Side chains at the interface of a profilin minibinder

We start with an 89-residue minibinder that rests its second and third helices against profilin, an actin-binding protein.

Here is the starting design: MSREARELFDEIEEIYREAEESGKGITFYQFIEFSRLVRRLEKLGVLDREEIELMRRIIRELGESGGERVDPEKAERLRELLRRSRRRN

And here is the target: MSWQTYVDTNLVGTGTVTAAGIYDLQGNPWAYSAGFAAQVAEVAAVSGHFAAPSGLAATGATVAGVKYMFVRGEENADIYVKKGAEGVVFYRCNTCIIVGYHNDKIQPGQCSATVAKLGDFLKESGI

Structure prediction before any mutation:
């Protein structure tokens, strides 16, 4: 039982997140779902924008080698980027970031709600 | 000290007691509950910076290790700090 259990059960296993991971604030992985190839530098770049998420409007964000465009973000809370009907949610906790990717079969709101539910719990737990 | 704070300190000691009785230390899910209790004490203003910093280091190490178990030396150090804060409040 570990961080991998949260990824596999509370994120991917819900059917509302296609692939996911939990990373420290420097982008190093704690756990991630099989095949989710988000890189340390990619997560770190997004992490650096939590203080001012609108900065991503100029550059977008790359995740697992795919470029996504900024849609919205809230200071030190969450960031959503999209490519067509696919997207990625980044949720900032106290010590980590939850990253959830959804394919075109999942609505952005389903993915973001699932990620936020785990994120709220971890934040309330001091993580 | 408030009734809430006393109850939180009591719950924390029960986790340590359970970990001692099992002989396996504080497990991952025990640690999640433990962290929640410490966070609530922090919000009540009864902890020093040292406990909070040690707690964040424990969380980070658990993330880096894949979350198997809490470092027993740091867990005992934190127990000592929490007991000191309890006595002061």
């Amino acid at each position: 039982m570990s961080w991998q259990t949260y990824v596999d059960t509370n994120l991917v296993g819900t059917g509302t997140v296609t692939a996911a991971g939990i990373y420290d604030l420097q982008g190093n992985p704690w756990a991630y779902s099989a095949g989710f190839a988000a890189q340390v530098a990619e997560v770190a770049a997004v992490s650096g924008h939590f203080a001012a998420p609108s900065g991503l409007a100029a550059t977008g964000a790359t995740v697992a080698g795919v470029k996504y465009m900024f849609v919205r973000g809230e200071e030190n809370a969450d960031i959503y980027v999209k490519k067509g009907a696919e997207g990625v949610v980044f949720y900032r906790c106290n010590t980590c970031i939850i990253v959830g990717y959804h394919n075109d079969k999942i609505q952005p709101g389903q993915c973001s709600a699932t990620v936020a539910k785990l994120g709220d719990f971890l934040k309330e737990s001091g993580i | 000290m408030s009734r809430e704070a006393r109850e939180l300190f009591d719950e924390i000691e029960e986790i340590y007691r359970e970990a001692e009785e099992s002989g396996k230390g504080i497990t991952f899910y025990q640690f999640i509950e433990f962290s929640r209790l410490v966070r609530r004490l922090e919000k009540l203003g009864v902890l020093d910076r040292e406990e909070i910093e040690l707690m964040r280091r424990i969380i980070r190490e658990l993330g880096e290790s894949g979350g198997e178990r809490v470092d027993p030396e740091k867990a005992e150090r934190l127990r000592e700090l929490l007991r000191r804060s309890r006595r002061r409040n």

On the binder's second helix, F28, Y29 and I32 cover a largely hydrophobic patch formed by profilin's M1, S2, W3, Y6 and F121. Further along, the binder's S35, R36, R39 and K43 follow profilin's C-terminal stretch, E124 to G126. The third helix reaches profilin's W3, W30, N94, T95 and I127. Every structure and binding outcome here is predicted by computation; none is measured.

Our first design is G67M, in a binder loop where glycine only grazes profilin's M1, S2 and W3. The variant's predicted affinity for the target decreases. Methionine finds no lasting contact, and binder L62 loses its backbone hydrogen bond to profilin's W3, so the loop may need glycine's flexibility. The start remains the running best.

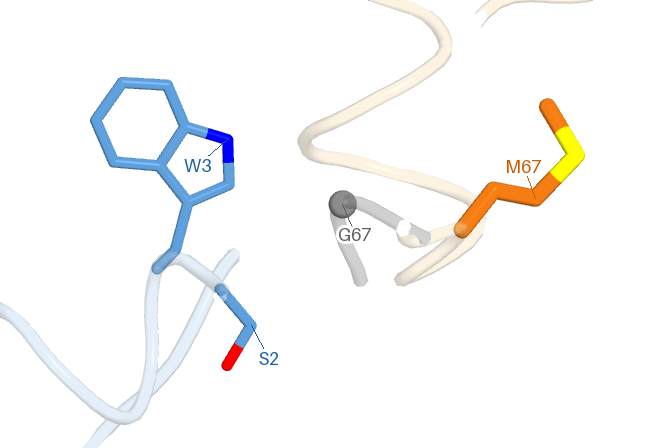
G67M beside profilin's S2 and W3, with the old side chain gray, the new one orange and target residues blue. The close-ups each come from a single predicted structure, whose polar contacts are dashed; the text counts only contacts that most of the models share.

Next is R36Y, in the second helix, where arginine leans against profilin's S125. If you make this replacement, predicted binding goes down sharply. The variant cannot be placed reliably on the target, so we have no contacts to explain the loss.

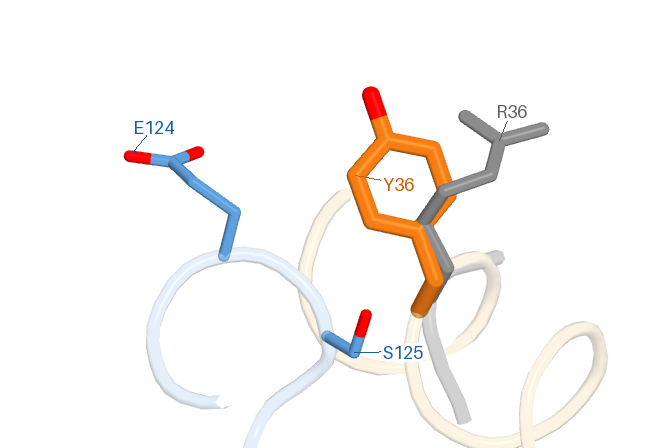
R36Y laid onto the earlier design's pose, with profilin's E124 and S125.

G63Q changes a third-helix glycine that brushes profilin's W3, P29 and W30. Swapped into the running best, it severely impairs modelled binding. No dependable bound arrangement emerges; perhaps the helix passes too close to profilin here to fit a long side chain.

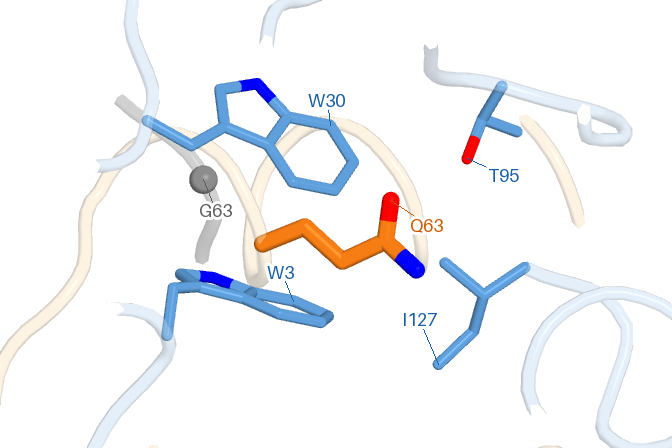
G63Q laid onto the earlier design's pose, with profilin's W3, W30, T95 and I127.

Back on the second helix, R39H replaces an arginine that contacts profilin's G126. The computed outcome is a large gain in binding. Histidine lies against both S125 and G126 of the target, suggesting that a compact ring fits the end of profilin's helix better than a long, charged chain. We carry R39H forward.

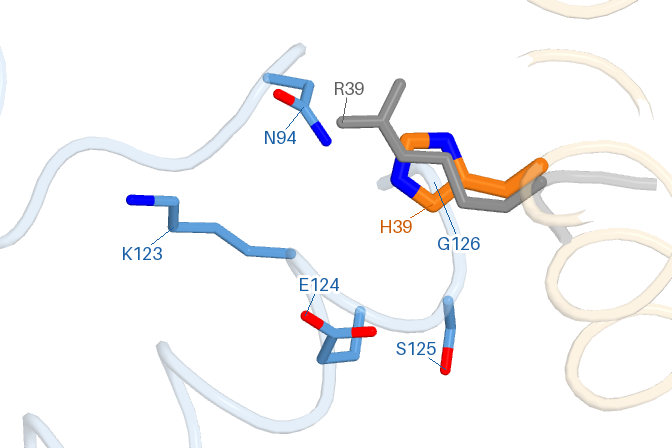
R39H with profilin's N94 and K123 through G126.

Now take E64R, where a third-helix glutamate sits near another negative charge, profilin's D24. Under this replacement, predicted binding is essentially unaffected. Arginine removes the like-charge pairing and touches profilin's N28, but water may already screen those charges. We keep E64.

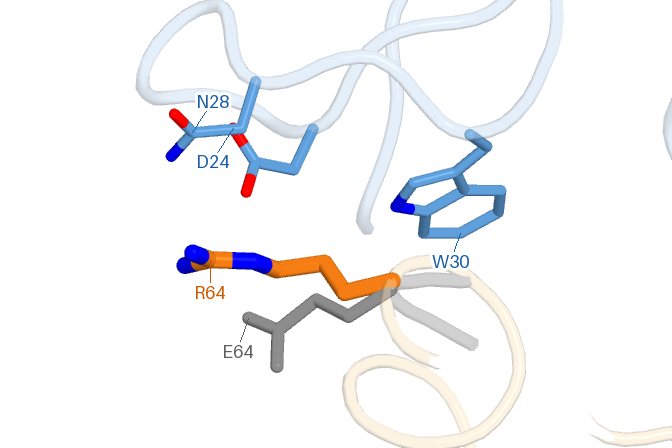
E64R with profilin's D24, N28 and W30.

Y29E changes a second-helix tyrosine that, in the running best, touches profilin's M1. Per the model, binding moves upward. Glutamate touches that same methionine, so the contacts don't explain the gain; possibly a flexible chain sits more easily here than a bulky ring. Y29E joins R39H in the running best.

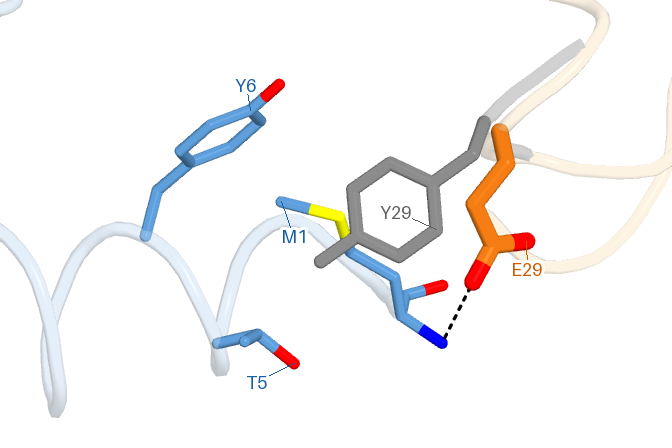
Y29E with profilin's M1, T5 and Y6.

One helical turn along, I32F replaces the isoleucine nestled against profilin's W3 and F121. This variant's computed affinity decreases greatly. Phenylalanine keeps those partners and adds profilin's Y6, L122 and I127, while binder F31 also reaches that I127. But binder R36 loses its backbone hydrogen bond with profilin's S125, and binder I59 leaves profilin's W30. The larger ring probably gains its contacts by shifting the rest of the interface.

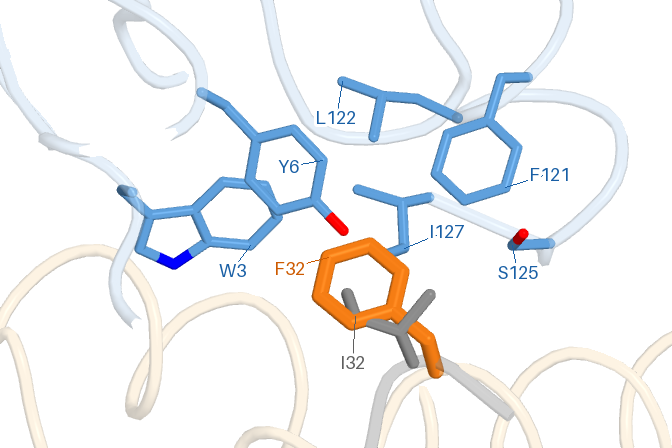
I32F with profilin's W3, Y6, F121, L122, S125 and I127.

In the third helix, I59S alters an isoleucine that fits against profilin's W30, T95 and I127. Make this replacement, and predicted binding goes down steeply. Serine manages only a glancing contact with the target's T95. It is likely too small and polar to cover this mostly hydrophobic surface.

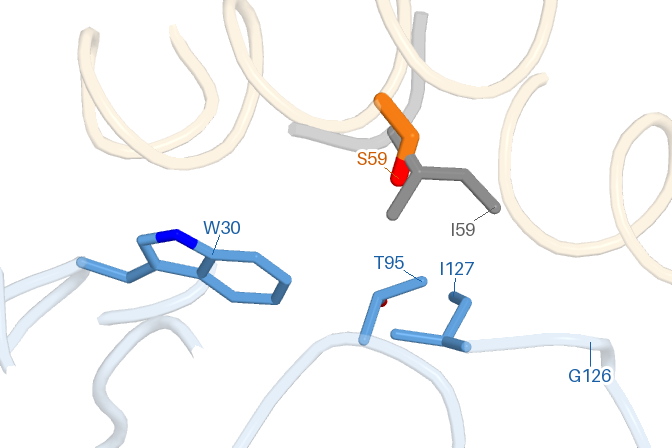
I59S with profilin's W30, T95, G126 and I127.

S35K replaces the second-helix serine that hydrogen-bonds to the backbone of profilin's S125. Introduced into the running best, it greatly impairs expected binding. The model settles on no trustworthy complex. A plausible reading is that lysine is too long for a spot where a short hydroxyl reaches the target's main chain.

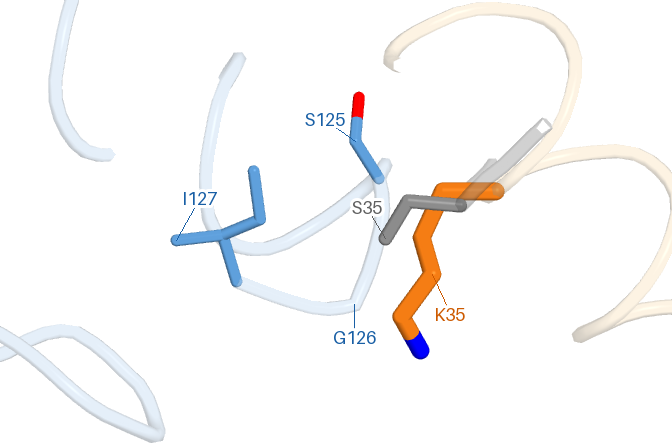
S35K with profilin's S125, G126 and I127.

With F28S, we turn to the binder phenylalanine lying across profilin's M1, S2, W3 and Y6. The predicted outcome is a large loss of binding. Serine only skims the target's M1, and a new contact between binder I32 and profilin's I127 does not compensate. Losing the ring presumably leaves the aromatic patch poorly covered.

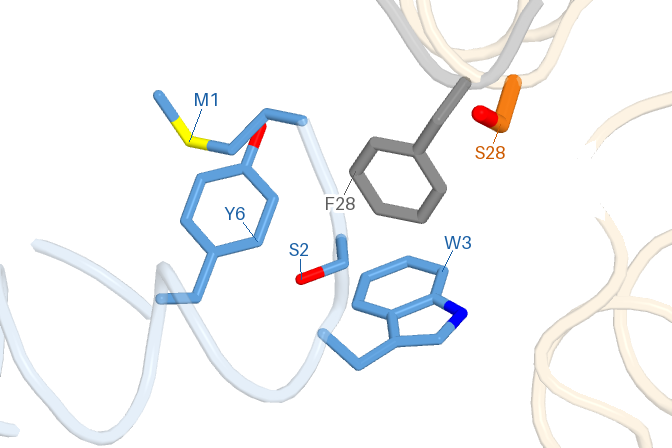
F28S with profilin's M1, S2, W3 and Y6.

F28M exchanges that same phenylalanine, on the same patch, for a flexible hydrophobic chain. Under this replacement, modelled binding is far worse. Methionine still reaches profilin's M1, S2, W3 and Y6, but binder I32 loses contact with that W3. Touching the same partners is apparently not enough; the flat, rigid ring may help organize the neighboring packing.

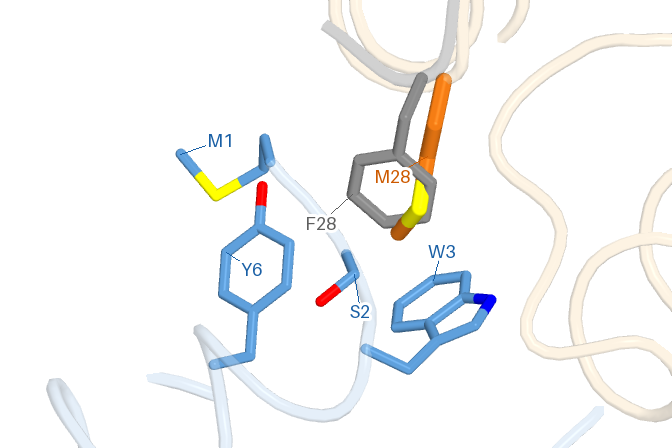
F28M with profilin's M1, S2, W3 and Y6.

H39Y revisits the binder's histidine, which now rests against profilin's E124, S125 and G126. Per the model, binding moves neither up nor down appreciably. Tyrosine meets the same residues, consistent with a site that suits a flat ring without requiring histidine itself. H39 stays.

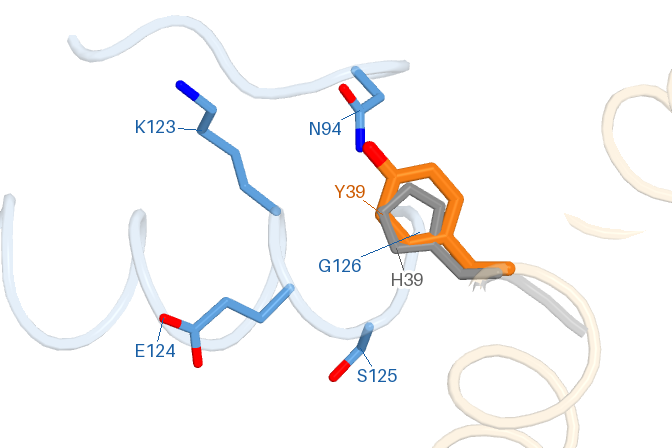
H39Y with profilin's N94 and K123 through G126.

L62N changes a third-helix leucine that, in the running best, makes only faint contact with profilin's W3. The variant's predicted affinity increases. Asparagine hydrogen-bonds to that tryptophan, and G66 in the binder's loop gains a backbone-to-backbone hydrogen bond with it too. These bonds probably secure profilin's N-terminal segment better than the loose leucine contact. We carry L62N forward with Y29E+R39H.

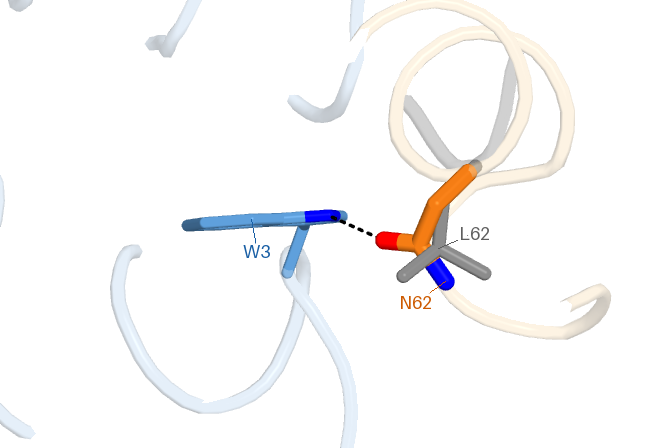
L62N with profilin's W3.

E29M replaces the binder glutamate lying against profilin's M1. Swapped into the running best, it does not appreciably alter computed binding. Methionine keeps the contact, and binder S35 picks up profilin's I127. Because a neutral chain does about as well, the earlier gain here probably owes more to removing tyrosine than to adding charge. We keep E29.

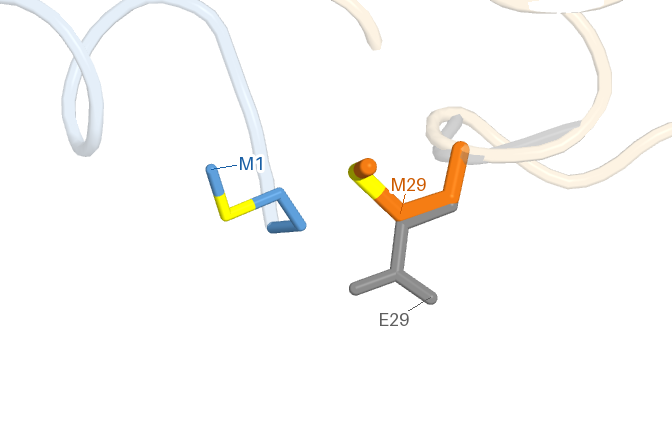
E29M with profilin's M1.

F28Y adds a hydroxyl to the binder ring that spans profilin's M1, S2, W3 and Y6. The modelled outcome is a loss of binding. Tyrosine retains only the target's M1, which binder E29 no longer touches, while binder I32 gains profilin's Y6 and I127. The hydroxyl may be hard to bury, pushing the ring out of place. F28 stays.

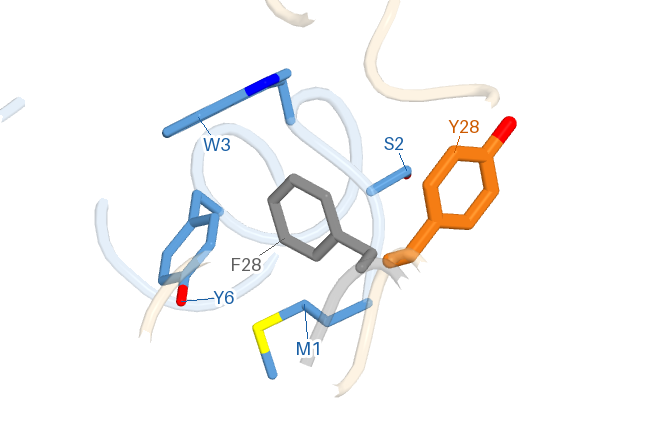
F28Y with profilin's M1, S2, W3 and Y6.

K43Y replaces the second-helix lysine that forms a salt bridge with profilin's E124. Under this replacement, expected binding is about the same. Tyrosine makes no persistent contact with the target, which suggests that this peripheral salt bridge contributes little. K43 is retained.

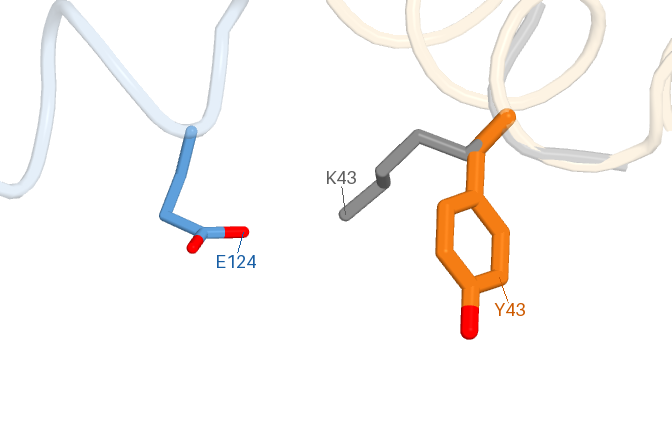
K43Y with profilin's E124.

The best design in the series is therefore Y29E+R39H+L62N. It is predicted to bind far better than the start, and its interface is modelled with confidence.

Here is its sequence: MSREARELFDEIEEIYREAEESGKGITFEQFIEFSRLVHRLEKLGVLDREEIELMRRIIRENGESGGERVDPEKAERLRELLRRSRRRN

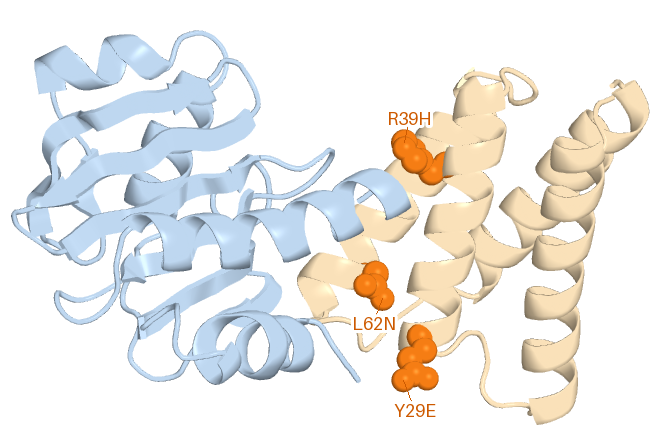
The whole final complex, with profilin pale blue, the binder pale orange and the side chains of Y29E+R39H+L62N as orange spheres.

So what does profilin want from a binder? The predictions favor a closely fitted hydrophobic center: phenylalanine at binder position 28 across profilin's N-terminal residues, isoleucine at 32 against its W3 and F121, and isoleucine at 59 against its T95 and I127. Around that center, they favor a ring, histidine or tyrosine, at binder position 39, a hydrogen-bonding asparagine at 62, and glutamate or methionine over tyrosine at 29. They also favor keeping the binder's S35 and R36 beside profilin's S125.

The predictions argue against long side chains at binder positions 35, 63 and 67, aromatic rings at 32 and 36, a small polar residue at 28 or 59, and even close substitutes for phenylalanine at 28. The charges at binder positions 43 and 64 seem to matter little. On this surface, predicted binding appears to depend mostly on shape and well-placed hydrogen bonds.